Designing a minibinder against a zinc-ribbon protein

Our target is a zinc-ribbon 15 domain-containing protein from Roseobacteraceae.

Target sequence, possibly one domain of the protein: MSENKDEQDGHSKDYSKRVPLERGVELSNFLNERAGGQENDTCPVCNDSRNVVLDTEYAIPIGQTEPLIGLGGYAPAYATACVNCGYMRFFSKNMLDKLLADSKKSDDSKVVD

Starting binder: MSEEELIKKFLELQEKYKKGEYSSQSIQLMAYIAEKFREGGFPKEMYRLMRRFLKENFEPFFPGFFNN

Predicted structure:
């Protein structure tokens, strides 16, 4: 009972490299909040506020590294792209994962009105 | 969410997009809803319509969803 694999299920490619769509929603909300609202989370090129979190991870090659300080190889990243002009912004995956996790679990960060 | 709730929300967001009243979050949510609709095992005809709309308008943003 196969139709086009793209229409039948989401398992036609290696989903282990994806940013889950739920995560993309969480990241978009988080980034908008940190900018002070969606209208303030704007593309640095065209100032449009419609920036979409891409649902795949990126690996940013590290061309030169300090001997003992860098992570080596590559830095994993999330990316957003502007719907108006295509400008991409990259964010450290490790940092955003930590910041998002901290914001979820801490009543201290939310309760202190 | 139920099948009907997912359809209703997707169509609402799609209509806002067509009117130019959409946001980055509405785009994120449309893709999420389509994936939840597929995961729920609901009628594939509606999923194909959701997927076609997303592909025509937002394919570069969701290479994972489209298995690029």
């Amino acid at each position: 009972m196969s139709e086009n694999k793209d229409e039948q299920d989401g398992h036609s490619k290696d989903y282990s490299k994806r940013v889950p769509l739920e995560r993309g929603v969480e990241l978009s909300n988080f980034l908008n909040e940190r900018a002070g609202g969606q209208e303030n989370d704007t593309c640095p090129v065209c100032n449009d506020s419609r920036n979409v979190v891409l649902d795949t991870e990126y690996a940013i090659p590290i061309g030169q590294t300090e001997p003992l300080i860098g992570l080596g190889g590559y830095a994993p990243a999330y990316a957003t792209a502007c719907v108006n002009c295509g400008y991409m912004r990259f964010f450290s995956k490790n940092m955003l994962d930590k910041l998002l996790a901290d914001s979820k679990k801490s009543d201290d960060s939310k309760v202190v009105d | 969410m139920s099948e009907e709730e997912l359809i209703k929300k997707f169509l609402e967001l799609q209509e806002k997009y067509k009117k130019g009243e959409y946001s980055s979050q509405s785009i994120q949510l449309m893709a999420y809803i389509a994936e939840k609709f597929r995961e729920g095992g609901f009628p594939k005809e509606m999923y194909r319509l959701m997927r076609r709309f997303l592909k025509e308008n937002f394919e570069p943003f969701f290479p994972g969803f489209f298995n690029n």

All structures and binding changes here are a computational model's predictions, not measurements.

Trial 1. With the starting design as the reference, we try I27→R, R51→D and N67→Q. Binder I27 rests on target V52, N67 hydrogen-bonds to target Y15, and R51 has no steady partner. The result is a large predicted loss, with no reliable pose. Putting a charge against a valine may be costly, but the edits can't be separated.

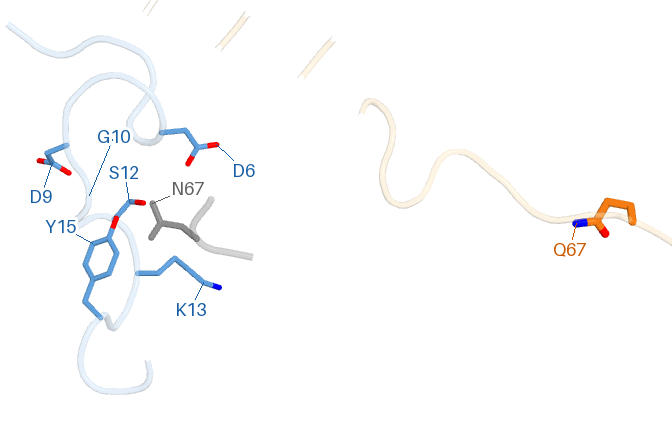
N67→Q laid onto the reference pose near target K13 and Y15, with the old side chain gray, the new one orange and the target's residues blue. Dashes in these pictures mark polar contacts in a single prediction; a bond that most other predictions lack is treated as absent in the text.

Trial 2. Next come Q25→D, Q28→I and R48→N. Binder Q25 hydrogen-bonds to target N29, while R48 forms salt bridges with target E3 and E7. Binder Q28 sits among target V25, S28 and V52 and bonds to the V53 backbone. This variant is predicted to bind far worse and cannot be placed with confidence. Giving up those polar interactions together is a plausible cause.

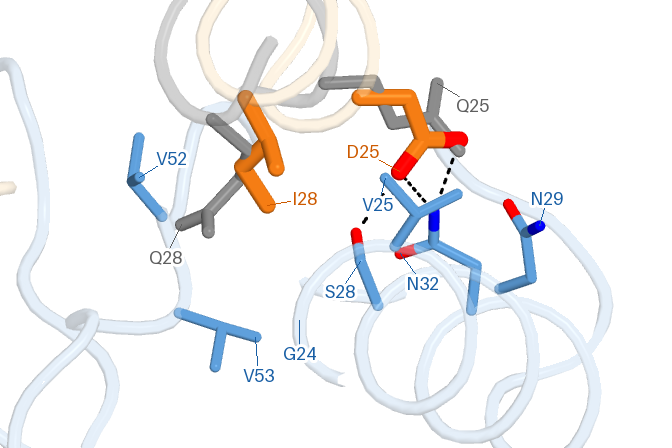
Q28→I and Q25→D, with target V25, S28, N29 and V53.

Trial 3. Now take Q28→N, E56→K and P63→S. Binder Q28 reaches the backbone of target V53, E56 makes no lasting contact, and P63 leans on target T56. We get a predicted gain, and this becomes the reference. The shorter N28 keeps the V53 bond and also touches target G24. Binder S63 hydrogen-bonds to target T56 and, through its backbone, to target D55. Either change could be helping.

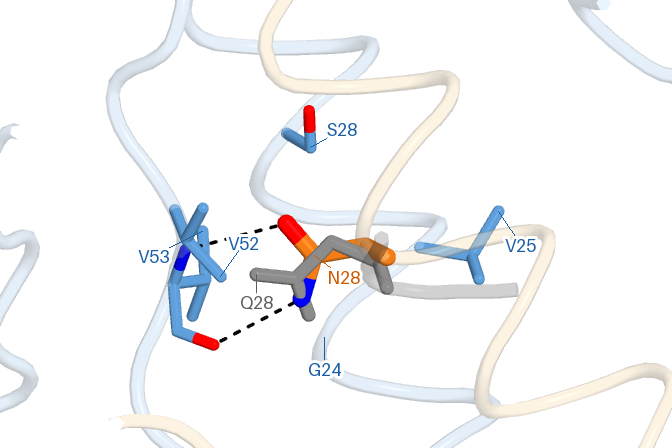
Q28→N among target G24, V25, S28 and V53.

Trial 4. M30→L changes a residue in the binder's second helix that has no regular contact with the target. Predicted binding is about the same, so the reference stays. Leucine also stays out of the interface, which probably explains the tolerance.

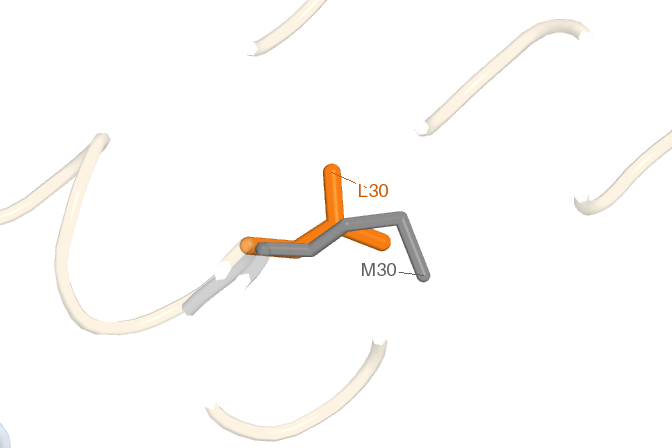
M30→L, with no target residue near enough to draw.

Trial 5. Consider I27→A, Y32→D and F62→I. Binder I27 lies against target R50 and V52, Y32 covers target L21, E22 and V25, and F62 meets target L21, V52 and D55. The variant underperforms badly in silico, and no trustworthy complex emerges. Every side chain shrinks, probably uncovering hydrophobic surface, and the aspartate may repel target E22.

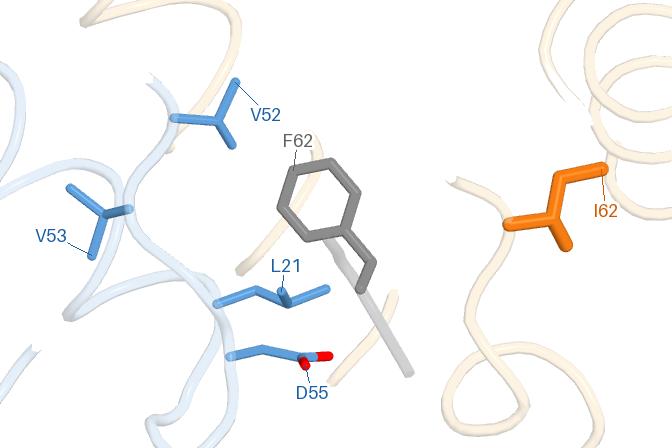
F62→I laid onto the reference pose, beside target L21, V52 and D55.

Trial 6. N28→Q restores the original residue where the binder's asparagine fits against target G24, V25, S28 and V53. It is predicted to bind worse. Glutamine still bonds to the target backbone, at G24 as well as V53, but binder Y32 loses target L21 and binder S24 loses its bond to target N51. This isolates a benefit of asparagine, perhaps because the shorter amide lets its neighbors sit better.

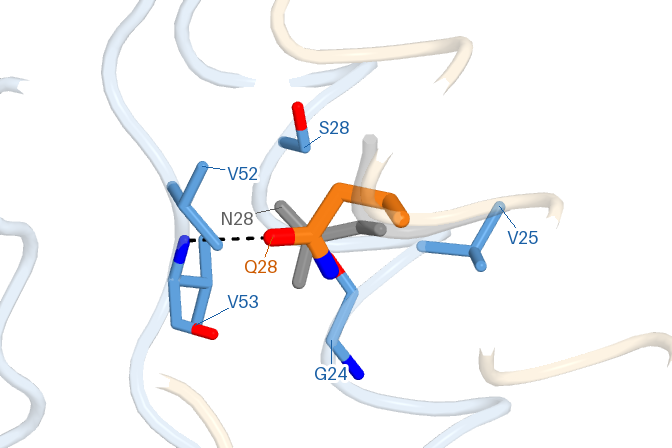
N28→Q, with target G24, V25, S28 and V53.

Trial 7. We turn to F61→L and F65→Y. Binder F61 nestles among target V52, L54, A81, C82 and V83, with a backbone bond to D55. Binder F65 touches target L21, and its backbone also bonds to target D55. The pair gives a predicted loss. Y65 keeps the old contacts, whereas L61 retains only target V52 and L54. The likelier culprit is therefore leucine, which seems too small for this patch.

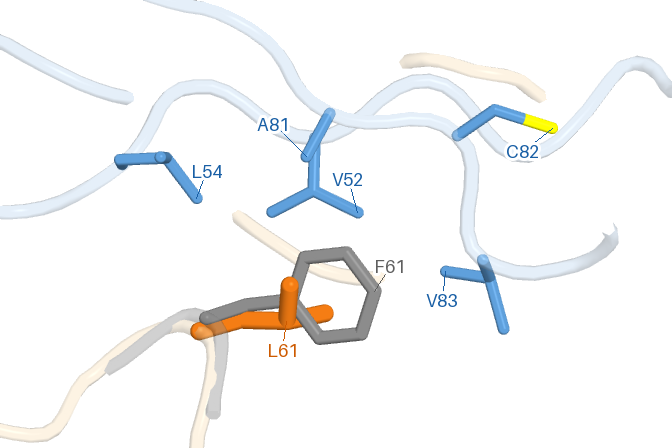
F61→L facing target V52, L54, A81, C82 and V83.

Trial 8. Here F61→L comes with F58→L. Both phenylalanines belong to the binder's third helix, and both touch target V83. The predicted loss is large, leaving no dependable pose. The two rings may work together to cover the hydrophobic surface around that valine.

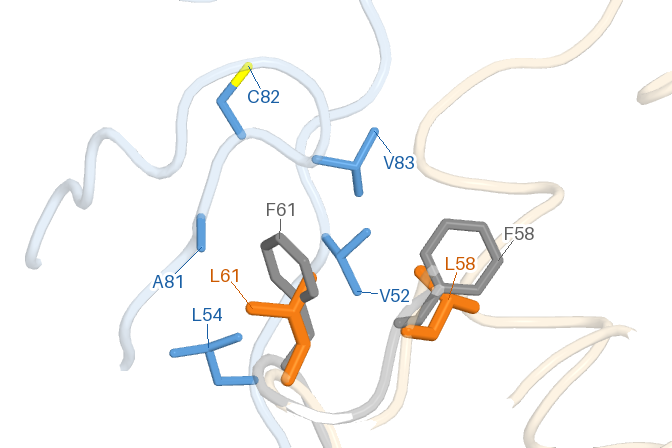
F61→L and F58→L near target L54, A81 and V83.

Trial 9. The edits are S24→L and N28→W. Binder S24, in a loop, lies along target S49, R50 and N51, and binder N28 bonds to target V53. In silico, this greatly underperforms the reference, and its placement is uncertain. Added bulk at two small polar positions may keep the binder from seating.

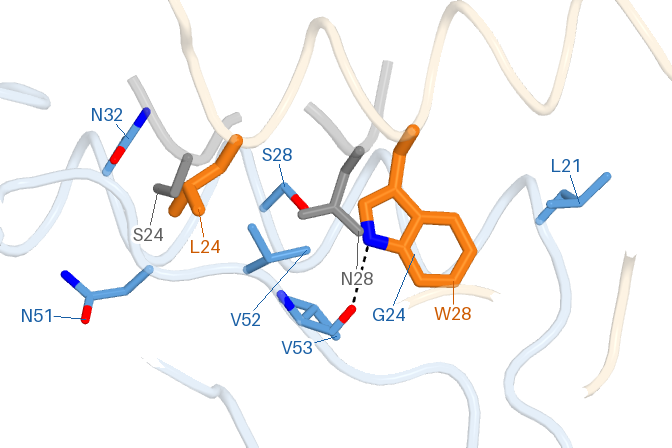
N28→W and S24→L, with target G24, S28, N51 and V53.

Trial 10. What about Y32→G with S63→N? The binder's tyrosine spans L21, E22 and V25 on the target helix, and its serine bonds to target D55 and T56. The design is predicted to bind much worse, with no convincing arrangement. Glycine removes the ring and tends to destabilize helices, so it is the natural suspect, though S63→N may contribute.

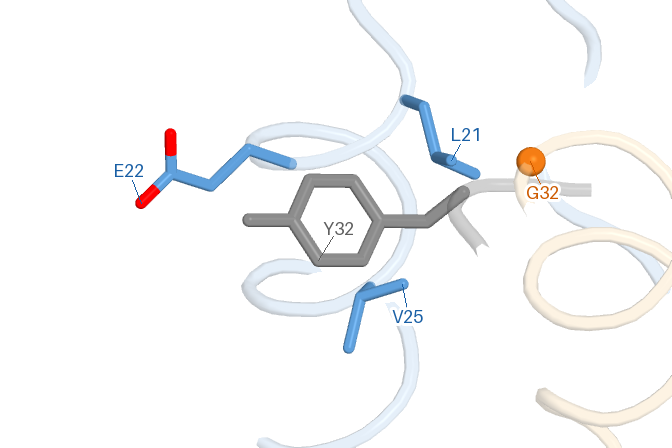
Y32→G opposite target L21, E22 and V25.

Trial 11. F61→N, F62→I and S63→A alter a continuous binder stretch that contacts target L21, V52, L54, D55, T56 and V83, among others. A large predicted loss follows, and the new contacts can't be read reliably. Removing adjacent aromatic rings probably strips away much of the hydrophobic packing, and alanine has no hydroxyl to offer target T56.

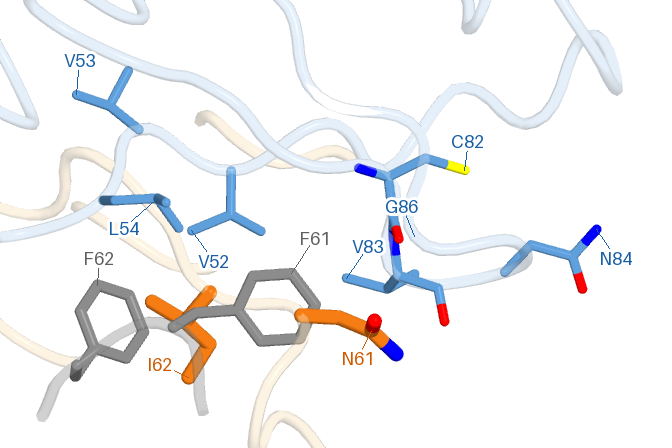
F61→N and F62→I laid onto the reference pose, near target V52, L54 and V83.

Trial 12. E21→K reverses the charge of a binder loop residue with no steady target partner. It outperforms the reference in silico and takes its place. Lysine finds no partner either, and binder S24 loses touch with target N51, so the contacts don't explain the gain.

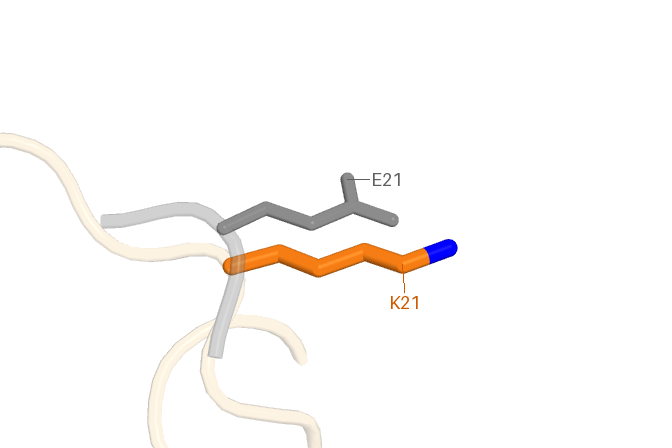
E21→K, with no target residue close enough to show.

Trial 13. Now we try F42→Y and N68→Q, both in binder loops. F42 has no persistent contact, and N68 only grazes target K13. The variant is predicted to bind better, so both edits carry forward into the reference. Y42 stays off the target, and Q68 just brushes target R18. That arginine gains a bond to the backbone of binder G64 and loses its salt bridge with binder E35. This exchange may matter, but neither edit can be credited alone.

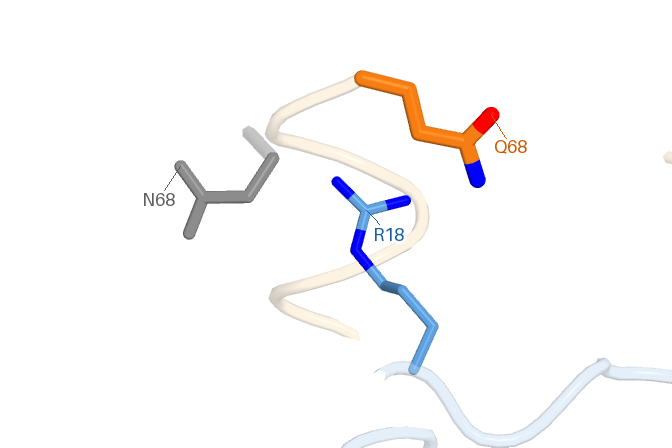
N68→Q near target R18, with the old binder laid onto the new pose.

Trial 14. Q25→T and I27→E take us back to the second helix. Binder Q25 lies against target S28, N29 and N32, and I27 against target R50 and V52. We see a large predicted loss and no credible pose. Threonine may be too short to bond to target N29, and glutamate probably suits target V52 poorly, despite the nearby arginine.

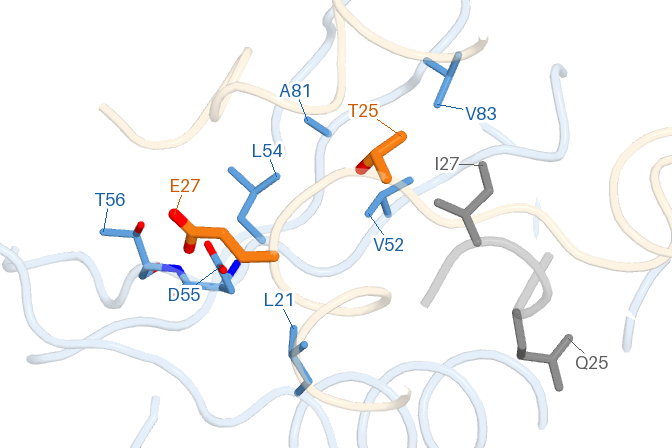
Q25→T and I27→E laid onto the reference pose, with target L21, V52 and L54.

Trial 15. This one pairs Y17→F with N28→W. Binder Y17 hydrogen-bonds to target R50, while N28 sits between the target's helix and its V53 strand. The pair underperforms by a wide margin in silico. F17 loses target R50. W28 keeps the bond to target V53, but leaves S28 and reaches toward target V19, L21 and D55, while binder S24 changes partners. Both tryptophan variants fare poorly, suggesting that the ring displaces the binder, though it is never tested alone.

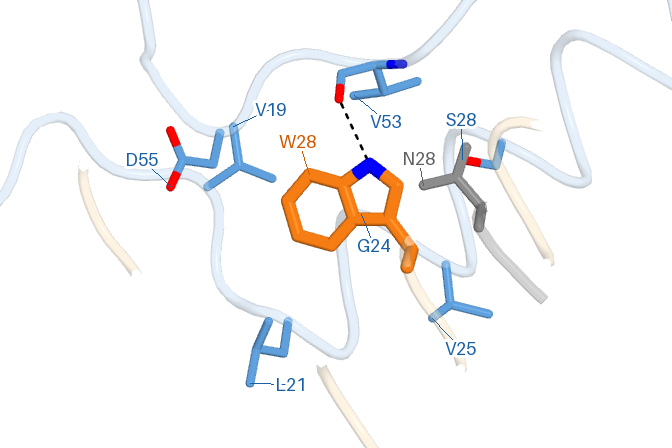
N28→W among target V19, L21, V25, V53 and D55.

Trial 16. Next are Y32→R and G64→W. Binder Y32 covers target L21, E22 and V25, and the G64 backbone bonds to target R18 and D55. This design is predicted to bind far worse. Yet R32 adds a salt bridge to target E22, and W64 spreads over target K17, R18, D55 and T56. Position 64 loses its bond to target R18, and binder Y17 loses target R50, so the new contacts may come at the expense of the overall fit.

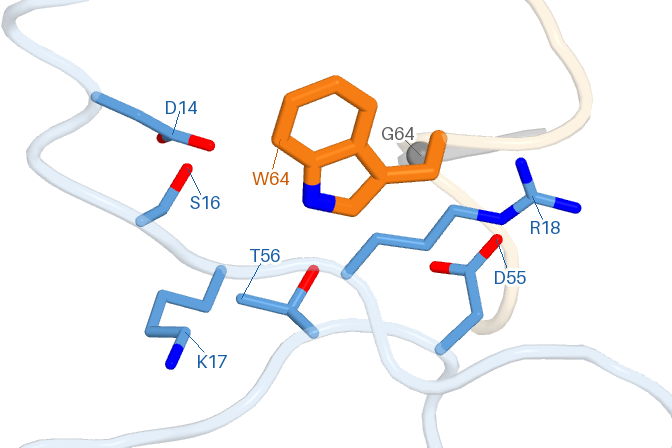
G64→W beside target K17, R18, D55 and T56.

Trial 17. L29→I swaps isomers where the binder's second helix touches target V25. The predicted loss is large. Isoleucine still meets that valine, but binder S24 loses hydrogen bonds to target Q38 and D41, and binder N28 loses target S28. Branching close to the backbone may shift the helix.

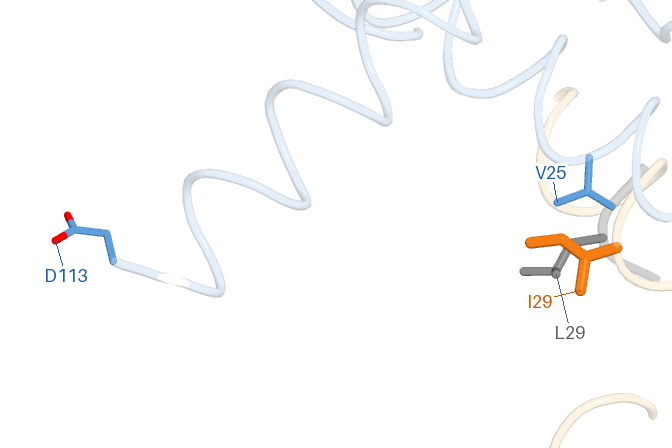
L29→I, with target V25 and D113.

The best design is the reference from trial 13, carrying E21→K, Q28→N, F42→Y, E56→K, P63→S and N68→Q. It is predicted to bind far better than the start.

Final binder: MSEEELIKKFLELQEKYKKGKYSSQSINLMAYIAEKFREGGYPKEMYRLMRRFLKKNFEPFFSGFFNQ

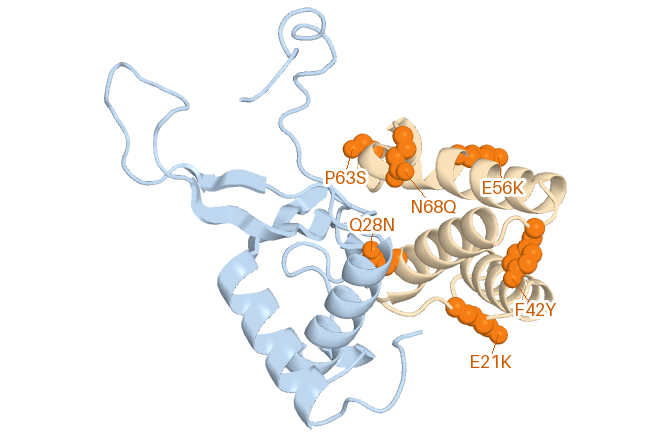
The final complex, with the target pale blue, the binder pale orange and side chains that differ from the start as orange spheres.

So what does this target want? The predictions favor hydrophobic cover for target L21, V25, V52, L54 and V83, supplied by aromatic binder residues at 32, 61 and 62, isoleucine at 27 and leucine at 29. They favor a short amide at binder 28, bonding to the backbone of target V53. Around this core, the best model has binder Y17 and Y22 bonding to target R50, polar residues at 24 and 25, and small S63 and G64 beside target D55.

The predictions disfavor smaller replacements for the core rings, charge at binder 27 or 32, bulk at 24, 28 or 64, and isoleucine at 29. Of these interface preferences, only asparagine over glutamine at 28 and leucine over isoleucine at 29 rest on single edits; the rest are inferred from combined edits and modelled contacts.